# Antibody Fv mutants against an Azospirillum DUF465 domain-containing protein

Target sequence: MTDMLSKSDQTELEALKARLEAALAGGDDVLTEAEIDRLGELRARERARILAIAQQRQQREAVRGVDRIKLALQRAQRRA

Starting Fv: VH: QVQLQESGPGLVAPSQSLSITCTVSGFSLRYYFMNWVRQPPGKGLEWLGMIFGKSEISYNSALKSRLSISKDNSKSQVFLKMNSLHTDDTARYYCARSSFIDDAYWGQGTTLTVSS VL: DIVLTQSPASLSASVGETVTITCRASGNIARFLAWYQQKQGKSPQLLVYYASRLADGVPSRFSGSGSGTQYSLKINSLQPDDFGSYYCQHDLQNTLTFGGGTKLEIK

Predicted structure:
Amino acid sequence: MTDMLSKSDQTELEALKARLEAALAGGDDVLTEAEIDRLGELRARERARILAIAQQRQQREAVRGVDRIKLALQRAQRRA
Amino acid sequence: QVQLQESGPGLVAPSQSLSITCTVSGFSLRYYFMNWVRQPPGKGLEWLGMIFGKSEISYNSALKSRLSISKDNSKSQVFLKMNSLHTDDTARYYCARSSFIDDAYWGQGTTLTVSS
Amino acid sequence: DIVLTQSPASLSASVGETVTITCRASGNIARFLAWYQQKQGKSPQLLVYYASRLADGVPSRFSGSGSGTQYSLKINSLQPDDFGSYYCQHDLQNTLTFGGGTKLEIK
């Protein structure tokens, strides 16, 4: 599993992406083989981080929903 | 103009190996994700693997033990090798370019038949 | 591993109708989902990426939507040229997965 992206990695990713875009647009900048490989690695980490955050948020929402249902059922039972 | 052309053997016997070459023009392989995808007759698309740069290579986990992807940037070529073929490997094989900007270009594909 | 389940597997519709094709992911994919169209005998072509963004040159009668685990492709006012197969696709850590496909046939 690819490690998640740190803040310093995010900055590096955006810098490399900007250089890649400039190179594709006909600019003078040329990425090295190591920088191209690093870019691929950082993209995978970015995707992993985004998915992990979304999954964590979904889990918290599901837990909150169950808690509300339990409270409603407990209140209904006490009134009977 | 962006072009991708697959070429392969057409017909191969079971247990042998497949080698397919994707030759590209109109762009530099250095800056793009290159994918291999296959489609058995009348069936859906199955991703096989991807290469980006020298060392960023990913494979379909179910097929990883039989697959090898490589490229030669100076020849504008991407290579797919698959070992230990059997009749279920009969399919059209595509190469496809993708990028960080989410564009996608596909070759027309080349048909492989695995038959005795 | 994420599994993408498309429904329906096949669909018949008339020119001018509106259809919706769905793709369900086995886990949250955070809108990293694309839609491809494949006409008979042709290579796949990208229609939608990031769940709802149209690829260049794709008519506005196509639209994608969804989040989390549920995604849809809607085709308004079907044209004769829209018949073929449709695939959803997800990528994770530079690993791609396709759905099983939906065949859209003329009624």
């Amino acid at each position: 599993m690819t490690d998640m992206l740190s803040k310093s990695d995010q900055t590096e990713l955006e810098a490399l992406k900007a250089r890649l875009e400039a190179a594709l647009a006909g600019g003078d900048d040329v990425l090295t083989e190591a920088e191209i490989d690093r870019l691929g690695e950082l993209r995978a980490r970015e995707r992993a981080r985004i998915l992990a955050i979304a999954q964590q948020r979904q889990q918290r929402e599901a837990v909150r929903g169950v808690d509300r249902i339990k409270l409603a059922l407990q209140r209904a039972q006490r009134r009977a | 103009q962006v072009q991708l052309q697959e070429s392969g053997p057409g017909l191969v016997a079971p247990s042998q190996s497949l080698s397919i070459t994707c030759t590209v023009s109109g762009f530099s392989l250095r800056y793009y994700f290159m994918n291999w995808v296959r489609q058995p007759p009348g069936k859906g698309l199955e991703w096989l693997g991807m290469i980006f740069g020298k060392s960023e290579i990913s494979y379909n986990s179910a097929l990883k033990s039989r697959l090898s992807i490589s490229k030669d940037n100076s020849k504008s070529q991407v290579f797919l090798k698959m070992n230990s073929l059997h009749t279920d490997d009969t399919a059209r094989y595509y190469c496809a370019r993708s990028s960080f900007i989410d564009d996608a270009y596909w070759g027309q594909g080349t048909t492989l038949t695995v038959s005795s | 591993d994420i599994v993408l389940t498309q429904s329906p597997a096949s669909l018949s519709a008339s020119v001018g109708e509106t259809v919706t094709i769905t793709c369900r992911a086995s886990g949250n994919i955070a809108r990293f989902l694309a839609w491809y169209q494949q006409k008979q005998g042709k290579s796949p072509q990208l229609l939608v990426y990031y769940a709802s963004r149209l690829a260049d040159g794709v008519p506005s009668r196509f639209s994608g939507s969804g989040s989390g685990t549920q995604y849809s492709l809607k085709i308004n006012s079907l044209q004769p040229d829209d018949f073929g197969s449709y695939y959803c696709q997800h990528d994770l850590q530079n690993t791609l997965t396709f759905g099983g496909g939906t065949k859209l046939e003329i009624k």

The site on this DUF465 protein was mostly helical, with hydrophobic L20, L24, I36 and L39, acidic E33 and D37, basic R43 and R47, and a loop at D29–L31. No binder was made or assayed, so all structures and binding effects here are predictions. VH and VL are numbered sequentially along each chain.

## 1. VH F33W, G53N, E56Y and VL Q93I

The starting Fv could not be placed reliably on the target, so these four residues had no assignable contacts. The mutant scored below it. Its placement was also uncertain, leaving no structural explanation.

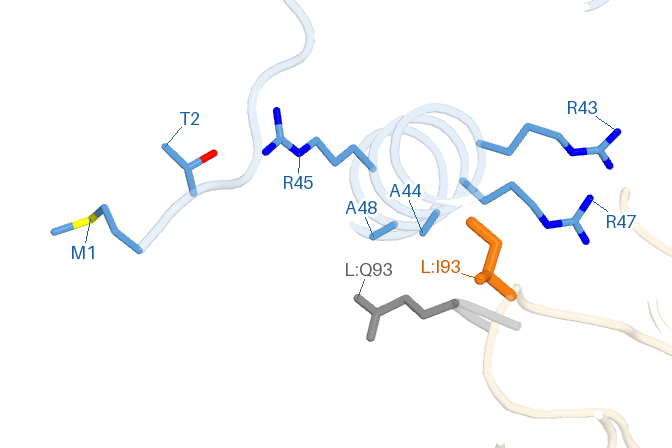
VL Q93I near target R43, A44 and R47, with the old side chain gray, the new one orange and target residues blue. Only one of the repeated predictions is pictured each time, with dashes for its possible hydrogen bonds; a bond that most other predictions lack is treated as absent in the text.

## 2. VL F32H

VL F32, in CDR-L1, likewise had no defined partners. With histidine there, predicted affinity increased greatly, and this mutant became the running best. The Fv now had a defined pose, with VL H32 hydrogen-bonded to target R47 and resting against I50. A ring with a polar group probably suited this mixed surface better than a purely hydrophobic one.

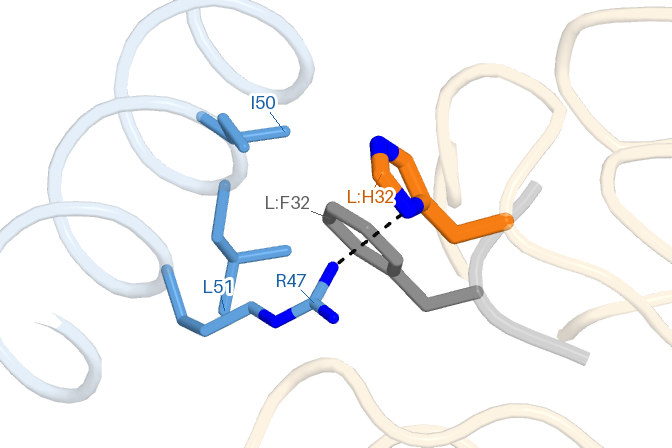
VL F32H beside target R47, I50 and L51.

## 3. VH K54R

VH K54, in CDR-H2, lay against target E33 and hydrogen-bonded to D37 through its backbone. The predicted effect of arginine was neutral, and it was not kept. It retained both contacts and added packing and a salt bridge with D37. Either positive side chain apparently suited this acidic patch.

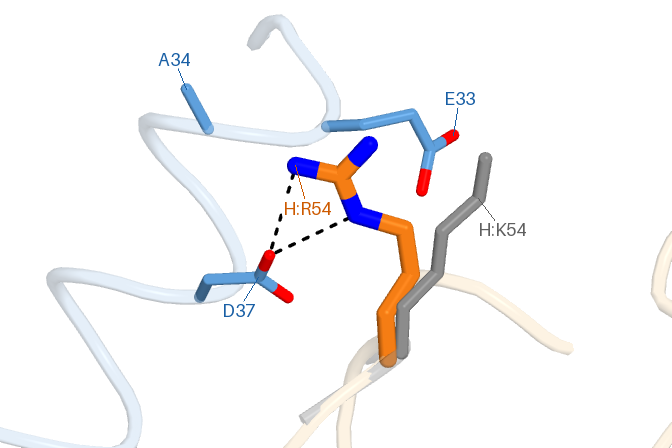
VH K54R with target E33, A34 and D37.

## 4. VH F52K, E56N, F100I and VL N94Y

VH F52 covered target I36, L39 and G40, while VH F100 met K17, L20, L39 and R43. VH E56 touched target G40, and VL N94 touched A44. The mutant was predicted to bind far worse and was discarded. No reliable pose remained. Burying a lysine against hydrophobic residues was a plausible cause, though not an isolated one.

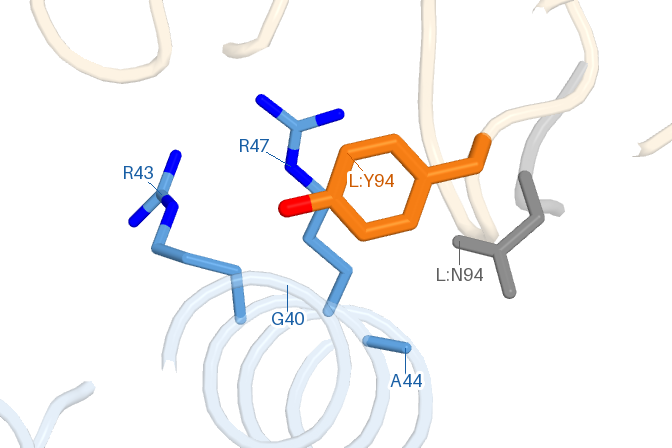
VL N94Y near target G40, R43, A44 and R47.

## 5. VH Y31I, E56V and VL D91G, L92Y

VH Y31 contacted target L20, L24 and I36, and VH E56 contacted G40. VL D91 formed salt bridges with target R43 and R47, while VL L92 leaned on I50. Predicted affinity decreased, leaving the running best unchanged.

In a shifted pose, VH I31 missed target I36, VL G91 lost both salt bridges, and neither VL Y92 nor VL H32 packed against I50. These losses may have outweighed new contacts, including VH V56 with target D37 and a salt bridge from VH R30 to target D29.

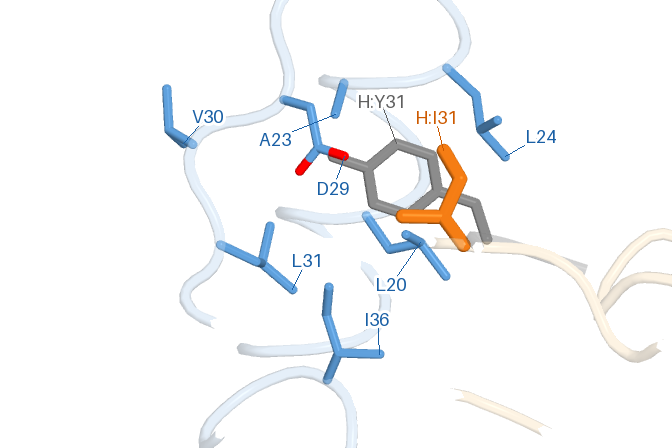
VH Y31I among target L20, L24, L31 and I36.

## 6. VH S28P, R30A, K54R and S55T

VH S28 had no lasting contact. VH R30 paired with target E33, touched I36 and hydrogen-bonded to the L31 backbone. VH K54 met target E33 and D37, and the VH S55 backbone bonded to D37. This combination scored above the running best and replaced it.

VH P28 reached target L24, VH T55 packed against D37, and VH R54 formed salt bridges with both E33 and D37. VH A30 only grazed the target, while VH Y31 took over the bond to the L31 backbone. Since K54R alone had been neutral, the gain probably depended on at least one other mutation.

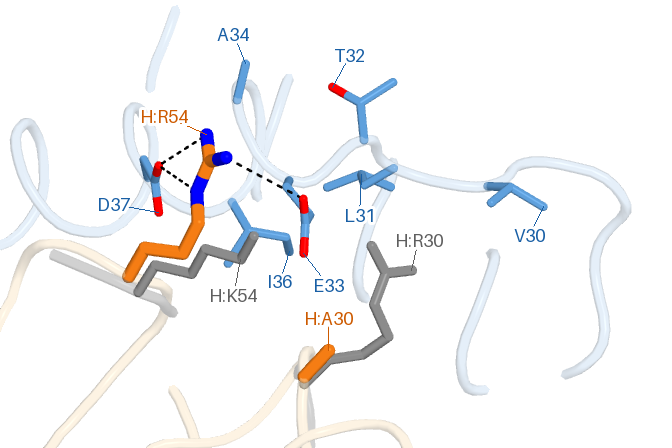
VH K54R and R30A with target L31, E33, I36 and D37.

## 7. VH Y31H, R54K, I101Y and VL N28L

VH Y31 spanned target L20, L24, L31 and I36, and VH R54 bridged E33 and D37. VH I101 touched target E21, and VL N28 hydrogen-bonded to A54 and Q58. The predicted effect was strongly negative, and the mutations were dropped.

VH H31 no longer reached target L31, VH K54 lost the D37 salt bridge, and VL L28 kept only packing contacts. A new hydrogen bond from VH Y101 to target E21 apparently could not offset these losses.

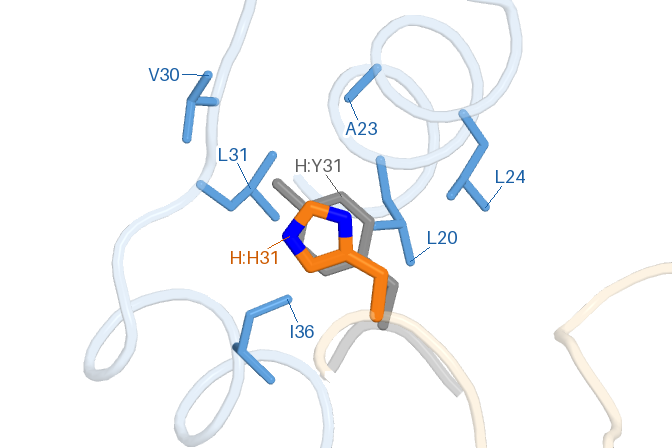
VH Y31H beside target L20, L24, L31 and I36.

## 8. VH Y32H, E56G and VL D91N

VH Y32 touched target L24, VH E56 touched G40, and VL D91 paired with R43 and R47. The mutant scored about level with the running best, which was retained. VH H32 still met target L24, VH G56 lost contact, and VL N91 exchanged the salt bridges for hydrogen bonds to R47. A negative charge at VL 91 therefore seemed dispensable here.

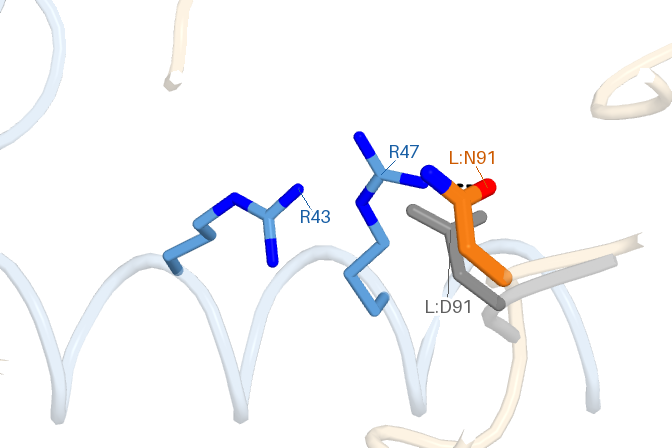
VL D91N with target R43 and R47.

## 9. VH F52R

VH F52 sat over target I36, L39 and G40. Replacing it with arginine was expected to reduce affinity sharply, so phenylalanine stayed. VH R52 found no stable partner, and VH F100 lost target K17. This single mutation suggested that the patch needed a hydrophobic cover, with the flat ring fitting closely over the glycine.

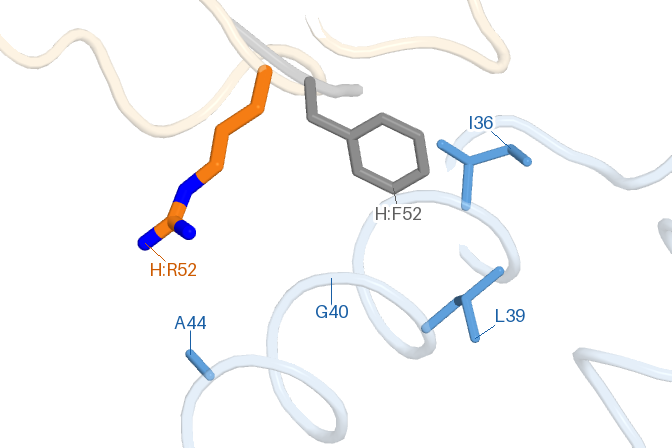
VH F52R near target I36, L39, G40 and A44.

## 10. VH G53D, E56P and F100R

VH G53 brushed target I36 and D37, VH E56 met G40, and VH F100 lay against K17, L20, L39 and R43. Predicted affinity decreased steeply, and the mutant was set aside. It had no dependable pose. Charge repulsion may have contributed, since the aspartate was introduced near target D37 and the arginine near K17 and R43.

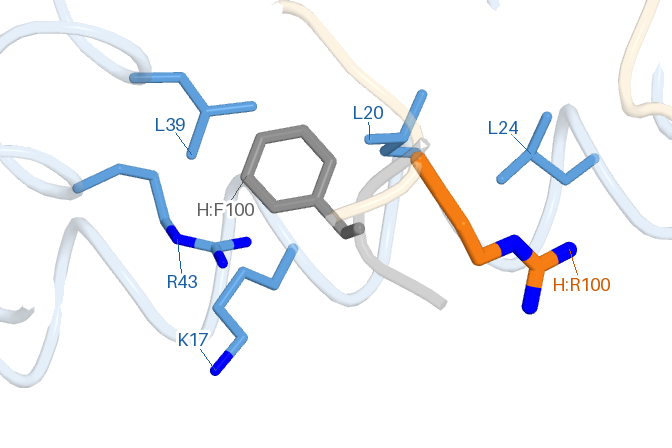
VH F100R among target K17, L20, L39 and R43.

## 11. VH A30R, T55R and VL H32Y, N94P

VH A30 skimmed target I36, and VH T55 touched D37. VL H32 engaged target R47 and I50, and VL N94 met A44. Predicted affinity was essentially unchanged, so nothing was carried forward.

VH R30 recovered its earlier contacts, and VH R55 formed a salt bridge with target D37, but VL P94 lost contact. VL Y32 rested against target R47 and I50 without the hydrogen bond. That bond was apparently not essential, although gains may have masked losses.

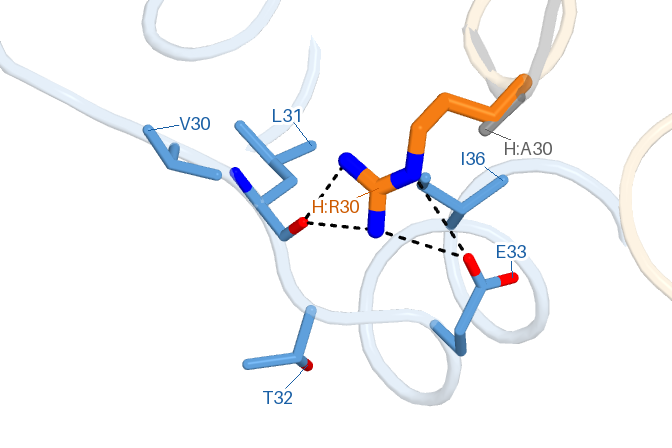
VH A30R with target L31, E33 and I36.

## 12. VH F100L, A104T and VL R31K

VH F100, in CDR-H3, contacted target K17, L20, L39 and R43, whereas VH A104 and VL R31 had no steady partners. The mutant was predicted to bind better and became the running best.

The pose moved, placing VH L100 against target L20 and E21. VH F52 gained target L20 and R43, and VH Y31 gained A23, while VH P28 left L24 and VH R54 left E33. The smaller leucine may have let VH F52 settle further in. The other two new residues made no steady contact, but indirect effects could not be excluded.

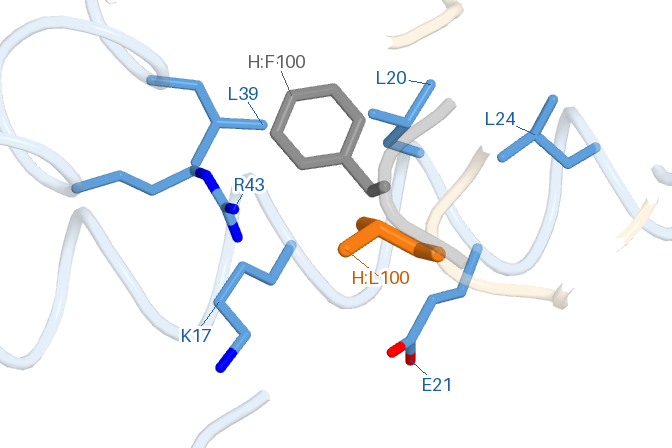
VH F100L near target L20, E21, L39 and R43.

## 13. VH S99T and VL N94P, L96Y

VH S99 touched target L24, VL N94 grazed R43 and R47, and VL L96 had no regular partner. The predicted effect was negative, and the running best stood. VH T99 kept target L24, VL P94 met R47, and VL Y96 made no lasting contact. The likelier cost was a pose shift that separated VH F52 from target R43, VH T55 from E41, and VH I101 from L24.

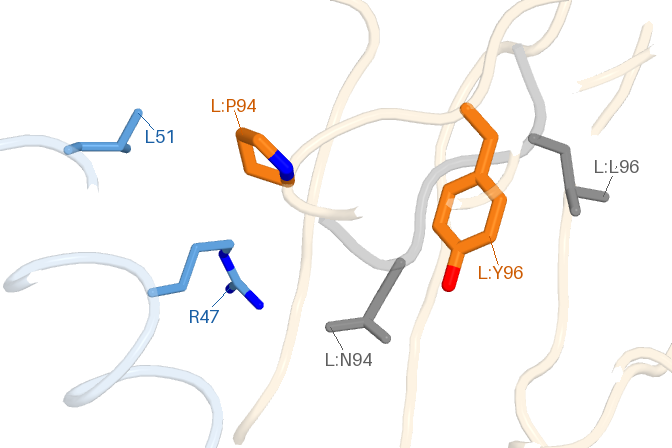
VL N94P and L96Y near target R47 and L51, with the old binder superimposed on the new pose.

## 14. VH Y32L, R54M, E56L and VL L92N

VH Y32 lay against target L24, and VH R54 paired with D37. VH E56 by now formed salt bridges with target R43 and R47, while VL L92 had no steady contact. This mutant scored below the running best and was not kept.

The pose changed, with VH L32 only skimming target L24 and VL N92 grazing L51. Uncharged VH M54 and L56 stayed in contact but gave up three salt bridges, a likely contributor, and VH F52 lost target L20 and R43.

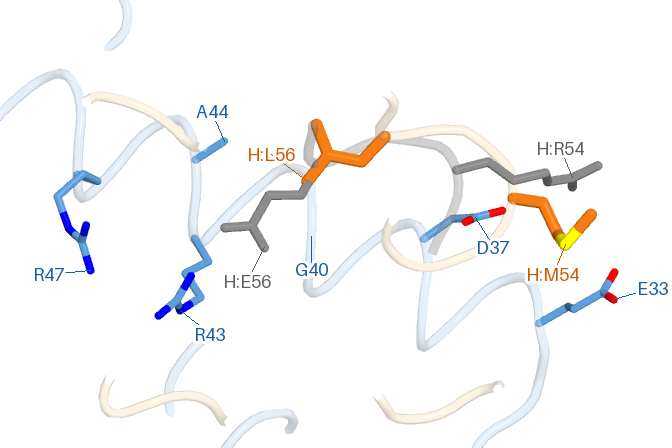
VH E56L and R54M with target E33, D37, R43 and R47.

## 15. VL Q93V

VL Q93, in CDR-L3, rested against target R47. Valine was expected to leave affinity about the same and was not adopted. In a shifted pose, its backbone hydrogen-bonded to target R47, suggesting little dependence on the glutamine side chain.

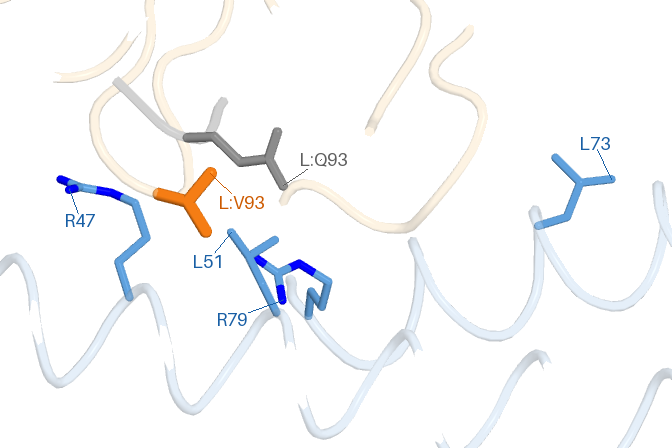
VL Q93V near target R47 and L51.

## The final design and what the target favored

Mutant 12 was the best overall and was predicted to bind far better than the start, with a confidently modelled interface. It carried VH S28P, R30A, K54R, S55T, F100L and A104T, and VL R31K and F32H.

Final Fv: VH: QVQLQESGPGLVAPSQSLSITCTVSGFPLAYYFMNWVRQPPGKGLEWLGMIFGRTEISYNSALKSRLSISKDNSKSQVFLKMNSLHTDDTARYYCARSSLIDDTYWGQGTTLTVSS VL: DIVLTQSPASLSASVGETVTITCRASGNIAKHLAWYQQKQGKSPQLLVYYASRLADGVPSRFSGSGSGTQYSLKINSLQPDDFGSYYCQHDLQNTLTFGGGTKLEIK

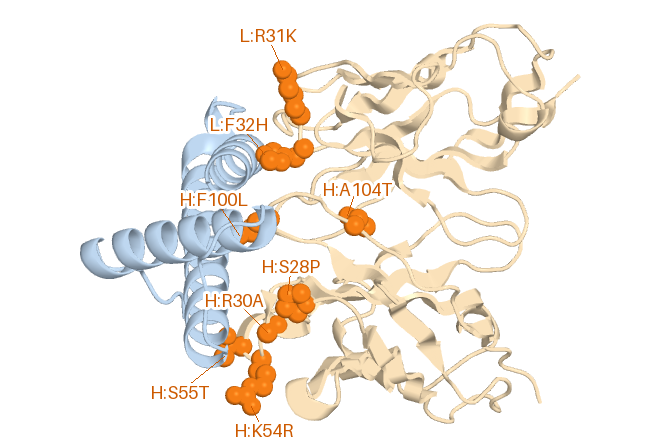
The final complex, with the target pale blue, the binder pale orange and side chains that differ from the start shown as orange spheres.

The predictions favored an interface carried mainly by VH. Phenylalanine at VH 52 covered target L20, I36, L39 and G40, and tyrosine at VH 31 combined hydrophobic packing with a bond to the target L31 backbone. VH Y32, S99, L100 and I101 extended the packing around target L20, E21 and L24.

Around this core, the models favored a positive side chain at VH 54 facing target D37, with threonine at VH 55 bonding to the target backbone. In the final pose, acidic VH E56 and polar VH S58 suited target R47. A polar ring at VL 32 gave the only gain from a single mutation, although it was not among the final pose's steady contacts.

The clearest thing to avoid was a positive charge at VH 52. Smaller residues at VH 31, arginine at VH 100 and hydrophobic replacements of the CDR-H2 charges also looked unfavorable, but were tried only in combinations. Extra salt bridges did not reliably increase predicted affinity.